# Replacements in a minibinder against serine O-acetyltransferase

The target is serine O-acetyltransferase from Lacticaseibacillus.

Target sequence: MGLVLRGNVVIGKNLTCLHGVTIGNNGKTSHGYTRLGDNCFIGAGAKIFGNVSIGNNVTIGGGAVVVSDLPDGVTVVGVPARIVSHEITVKG

Starting binder: MSFRERFNRRIDEAPEGFRADIRLSSGNRVIIRKGKEGAINIQADRPLEEEELEEAIREFLKILEAQ

The predicted pose of the binder on its target:
Amino acid sequence: MGLVLRGNVVIGKNLTCLHGVTIGNNGKTSHGYTRLGDNCFIGAGAKIFGNVSIGNNVTIGGGAVVVSDLPDGVTVVGVPARIVSHEITVKG
Amino acid sequence: MSFRERFNRRIDEAPEGFRADIRLSSGNRVIIRKGKEGAINIQADRPLEEEELEEAIREFLKILEAQ
């Protein structure tokens, strides 16, 4: 199981994805971008769908389904994904 | 089969520790690494626009196939 990238995707400088991750749109939704910031970690089986912007230093929990924008430094879990913590970024 | 589909299939075939060091036509440098339990890290000097990501995928496949 690998990484699936679909549609218009922009990623930042350091992306880590565990297995079974899908990022982007499925080709049936409206035009736009799925954008991820720097230093994001995406847990196994997580999915990021639609024209969403993911901030820097975001952690997406395994199996989470992200369909809304996420600010910098958050950890999200669940379906649909919700924020469960805000991290103080040591990198500024 | 699309480049994205080929990437998904072939990245699973890359062994743990496999590393592709790619210089894009834009001058951006991308390293794609295979880690434990199917983890994939994509590290670039600058953020990857869609076009650059597609180029990185194609170059990754060339490197893997040359093994």

All structures and binding changes described here are computational predictions, not experimental observations.

1. Q: Are P47R and L48Y likely to make the binder stickier toward the target? A: No, it is predicted to be far less sticky. In the parent sequence, loop residue P47 rests against target K13, while L48 touches target I11 and shares a backbone hydrogen bond with it. The mutant cannot be placed reliably on the target. Larger side chains may disturb this loop, but neither replacement can be blamed alone.

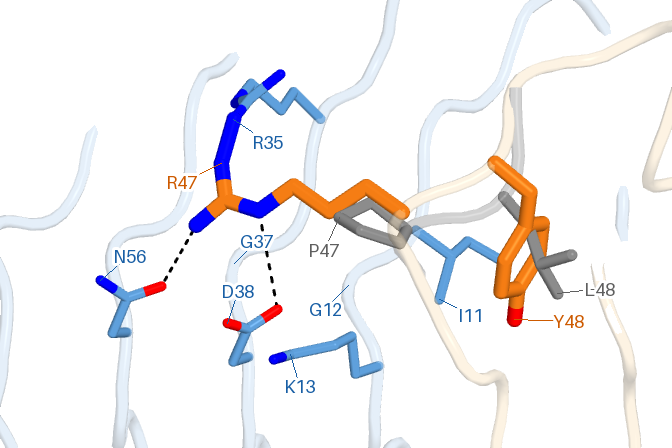
P47R and L48Y near target I11, G12 and K13, with old side chains in gray, new ones in orange and target residues in blue. Here and below, any dashes link polar atoms that lie close in one sampled model; some don't hold up in repeat predictions, and the text doesn't count them.

2. Q: Is the R4F, A44W mutant a stronger or weaker binder than the parent sequence? A: Much weaker, by prediction. R4 in helix 1 lies against target L5 and hydrogen-bonds to the backbone of target G7, while A44 in strand 3 pairs backbones with target K13. No dependable complex emerges for the mutant. Phenylalanine lacks arginine's hydrogen-bond donors, and tryptophan may crowd the strand.

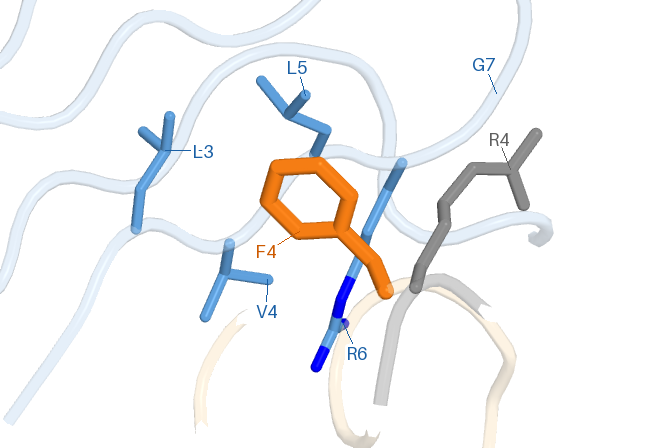
R4F, overlaid on the parent's pose, near target L5 and G7.

3. Q: If the A39D, A44V mutant were made, would it lose grip on the target? A: Yes, its grip is expected to loosen greatly. In strand 3, A39 only grazes target C17 and L18, and A44 bonds to the backbone of target K13. The mutant's placement is uncertain, though a second setback involving a larger residue at 44 suggests limited room there.

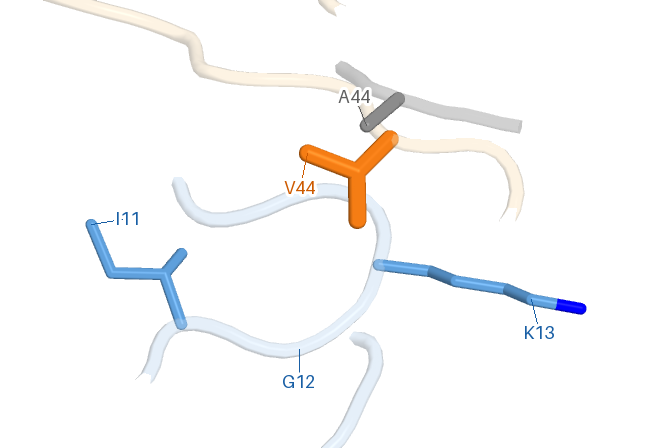
A44V beside target I11, G12 and K13.

4. Q: After I40M, P47N and L53M, does the binder bind more or less avidly? A: Far less avidly, the prediction suggests. I40 in strand 3 contacts target G2 and L3 and pairs backbones with target C17. P47 meets target K13, and L53 in helix 2 meets target V9. Flexible methionines may fit less snugly than the branched originals, but without a credible mutant complex the cause stays open.

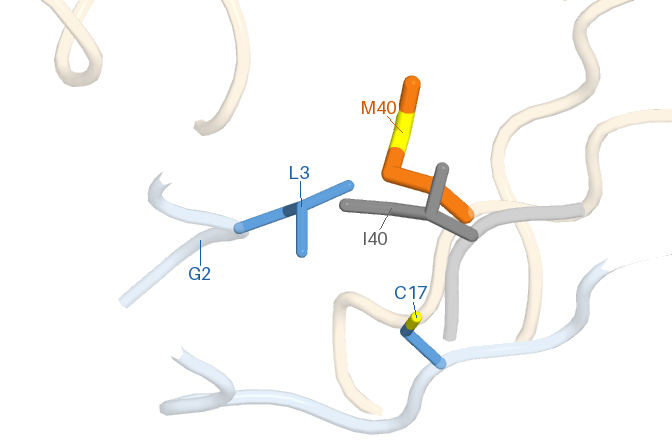
I40M, overlaid on the parent's pose, near target G2, L3 and C17.

5. Q: Would R4L, N41Y and R46D together count as affinity-maturing? A: No, predicted affinity erodes sharply. N41 in strand 3 hydrogen-bonds to target N14, T16 and the L15 backbone, R4 bonds to target G7, and loop residue R46 just brushes target K13. The mutant has no well-defined binding position. Losing the polar groups at 4 and 41 is a plausible cause.

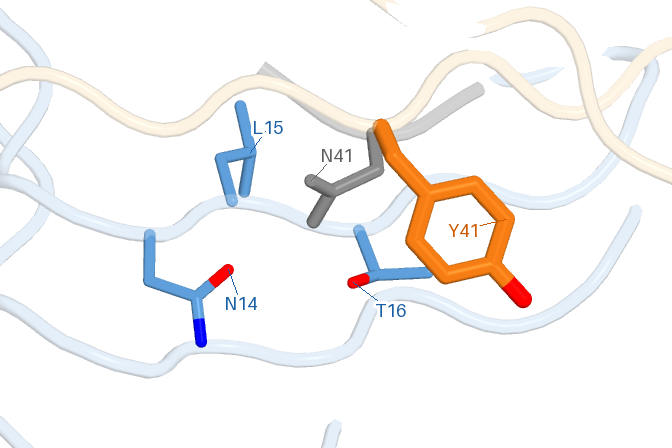
N41Y, overlaid on the parent's pose, beside target N14, L15 and T16.

6. Q: Do F7W, N8L and A39V make the binder stick better? A: No, computed binding is much worse. In helix 1, F7 sits against target L3 and N8 against target V4, while A39 makes little contact. Added nonpolar bulk might seem suited to that hydrophobic stretch, yet the mutant finds no convincing fit, so shape may matter more.

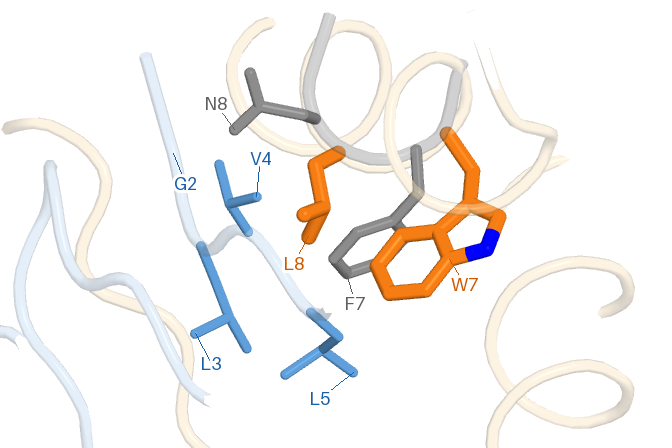
N8L and F7W near target L3, V4 and L5.

7. Q: Are R9E, D12T and E52D likely to make the binder stickier? A: Yes, it is predicted to be stickier, and this mutant becomes the parent sequence. In helix 1, T12 keeps D12's packing against target M1 but drops its hydrogen bonds to the target M1 and G2 backbone. Positions 9 and 52 make no lasting target contact before or after. Binder I11 now reaches target L3, while I42 and L48 lose packing with target I11, as does E50 with target N8. These mixed changes do not clearly explain the gain.

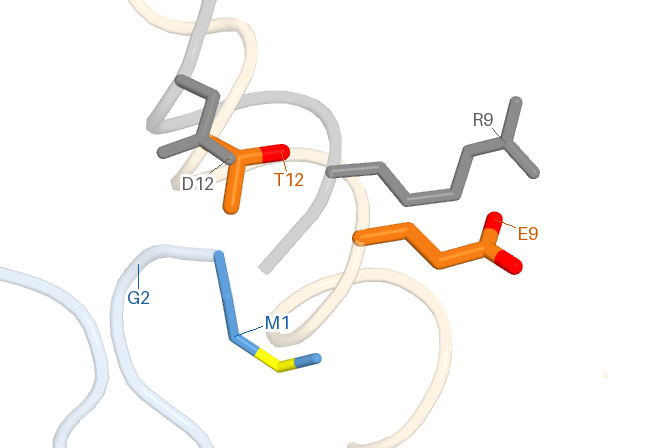
D12T and R9E, shown with target M1 and G2.

8. Q: Is the T12F, L48I mutant stronger or weaker than the parent sequence? A: Weaker, as modelled. F12 touches target M1 as threonine does, and I48 adds packing against target I11 while keeping the backbone bond. However, binder I11 loses contact with target L3, which may outweigh the local gain.

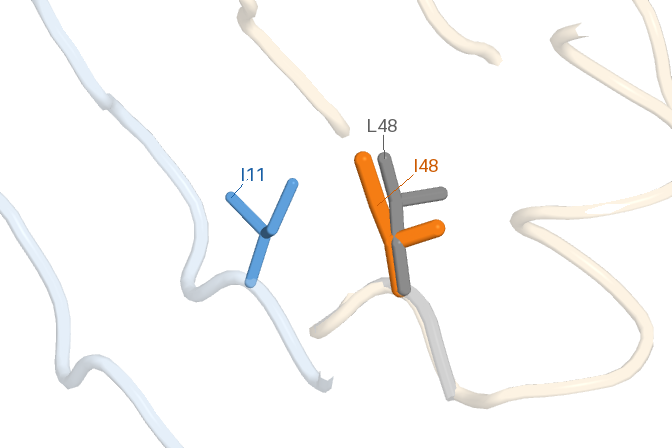
L48I beside target I11.

9. Q: Would a Q43F, E49G mutant lose grip? A: Yes, its predicted grip loosens. Q43 in strand 3 skims target K13 and N14, whereas F43 settles against that asparagine. Loop position 49 makes only glancing contact either way. Binder I11 again leaves target L3, and glycine may also make the loop too flexible.

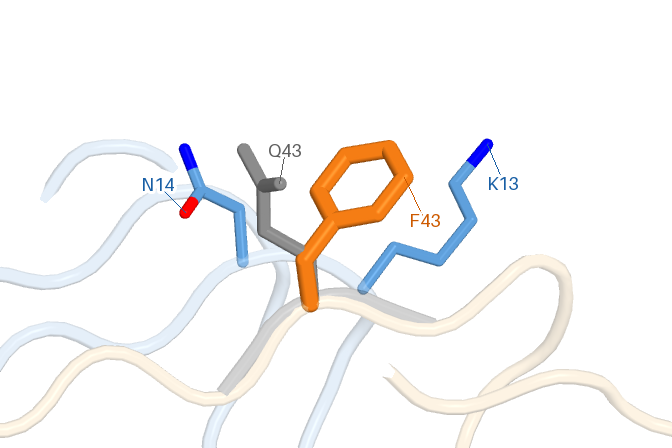
Q43F beside target K13 and N14.

10. Q: After F7W, N41Y and L48F, is binding more or less avid? A: Far less avid, according to the prediction. In the parent sequence, F7 lies against target L3 and L5, N41 supplies hydrogen bonds, and L48 pairs backbones with target I11. The mutant yields no trustworthy arrangement, perhaps because larger aromatic side chains crowd these close contacts.

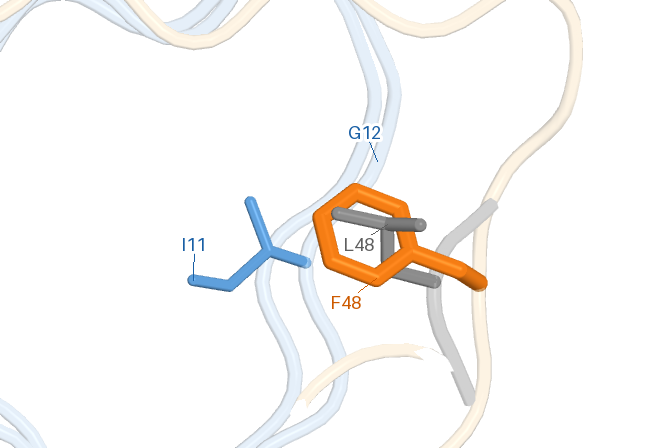
L48F near target I11 and G12.

11. Q: Would A44S with E50T be considered affinity-maturing? A: Yes, predicted affinity improves, and both replacements join the parent sequence. In helix 2, E50's hydrogen bond to target Y33 gives way to one from T50 to the target V9 backbone. S44 loses the backbone bond to target K13 and makes only light contact. Binder N8 shifts from target V4 and L5 to hydrogen-bond with the target G2 and L3 backbone, while binder I11 leaves target L3. The new bonds may outweigh the losses, though neither replacement is tested alone.

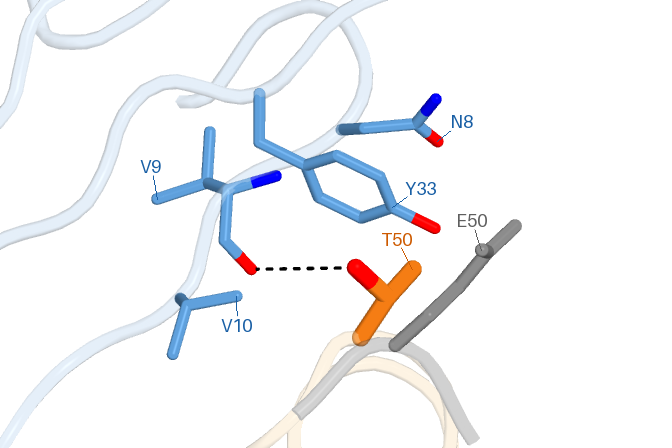
E50T near target V9, V10 and Y33.

12. Q: Do N41H and R46K help the binder stick? A: No, computed binding stays roughly level, and the parent sequence is kept. H41 hydrogen-bonds to and leans on target T16 but loses the bonds to target N14 and L15. New packing of I42 against target L15 may help compensate. K46, like arginine, scarcely reaches target K13.

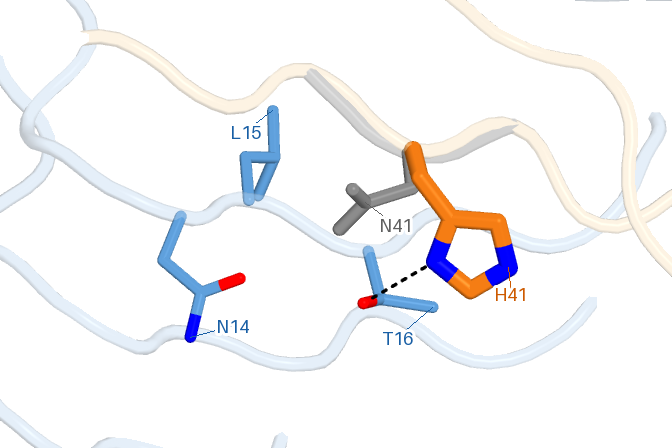
N41H beside target N14, L15 and T16.

13. Q: Are A39Q and E49I likely to make the binder stickier? A: No, it is expected to be less sticky. Q39 gains packing against target T16 and L18, but isoleucine cannot keep the salt bridge that E49 makes with target R35. R4 and F7 also lose packing with target L5, and P47 with target K13. These losses probably exceed the gain.

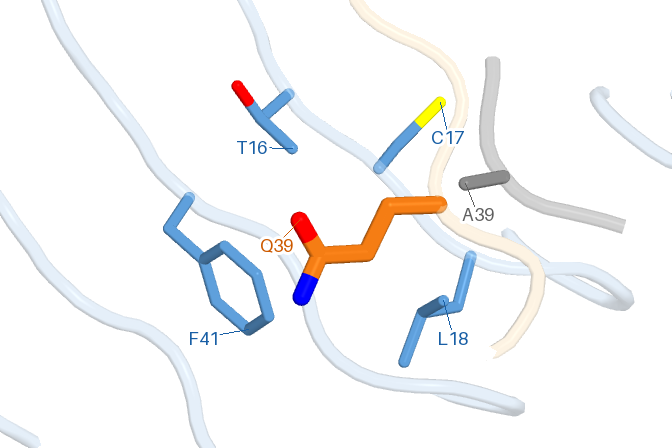
A39Q near target T16, C17 and L18.

14. Q: Is the N41D, L48M mutant stronger or weaker than the parent sequence? A: Far weaker, by prediction. D41 retains only the hydrogen bond to target T16, and M48 keeps the backbone bond to target I11. I42 gains contact with target L15, and P47 with target G12. Aspartate lacks asparagine's amide donor and the packing seen with histidine, so its charge may be poorly accommodated, though methionine could also contribute.

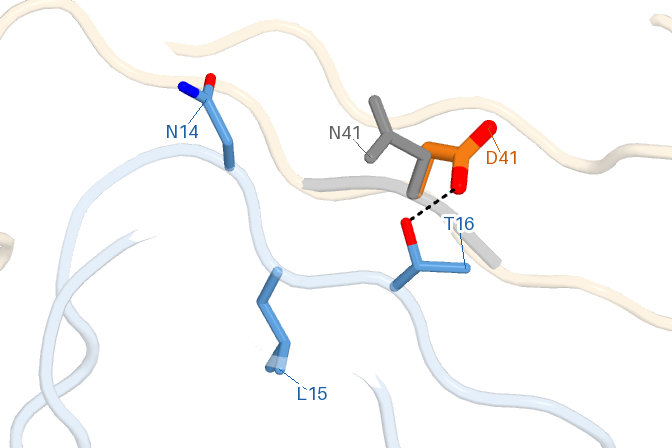
N41D beside target N14, L15 and T16.

15. Q: If the P47K, E51K mutant were made, would it lose grip? A: No, its grip is predicted to tighten, and it becomes the parent sequence. K47 lies against target V10, whereas proline meets target K13. I42 and L48 regain packing with target I11 as L53 loses it, and K51 in helix 2, like E51, has no persistent target contact. The repacking may offset the cost of placing K47 near the like charge of target R35.

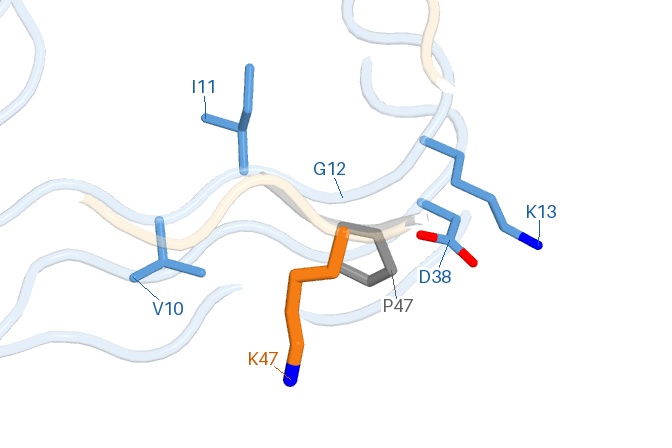
P47K near target V10, I11 and K13.

16. Q: After N8P and L48I, does the binder bind more or less avidly? A: Much less avidly, as modelled. I48 preserves leucine's contacts with target I11, but P8 loses asparagine's hold on target G2 and L3. R4 and T12 also lose their hydrogen bonds to the target backbone. New contacts from E5, E9 and T50 apparently fail to compensate, and proline plausibly distorts helix 1.

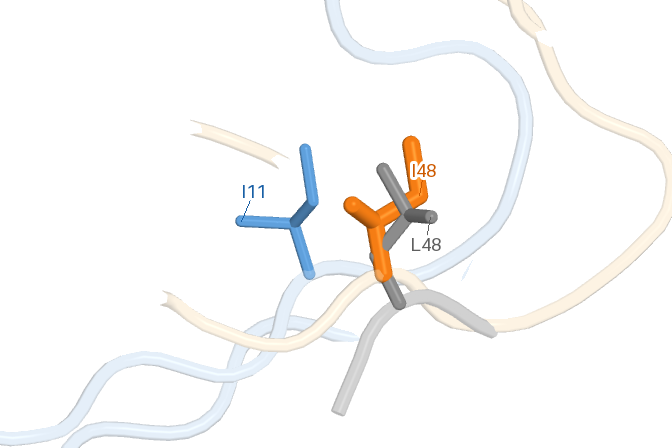
L48I shown with target I11.

The best design is mutant 15, which carries R9E, D12T, A44S, P47K, E50T, E51K and E52D and is predicted to bind far better than the starting binder.

Final sequence: MSFRERFNERITEAPEGFRADIRLSSGNRVIIRKGKEGAINIQSDRKLETKDLEEAIREFLKILEAQ

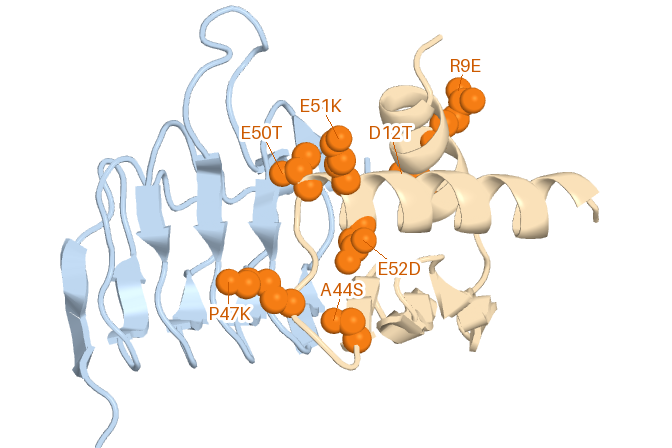
The final complex, with the target pale blue, the binder pale orange and side chains that differ from the start as orange spheres.

The predictions favor a binder that hydrogen-bonds to this target's backbone and packs moderately sized hydrophobic side chains alongside. I40, I42 and L48 do both, pairing with target C17, N14 and L15, and I11, respectively. F7 and L53 cover target L3, L5 and V9. Polar R4, N8, T12 and T50 bond to further backbone groups, and acidic E49 pairs with target R35. Position 41 appears to suit a hydrogen-bond donor such as asparagine or histidine, and position 44 a small residue. Lysine at 47 offers packing against target V10.

The predictions also argue against proline at 8, tryptophan at 7, tyrosine or aspartate at 41, bulk at 44, and giving up R4, L48 or E49. Because every mutant combines replacements, these preferences at single positions remain inferences.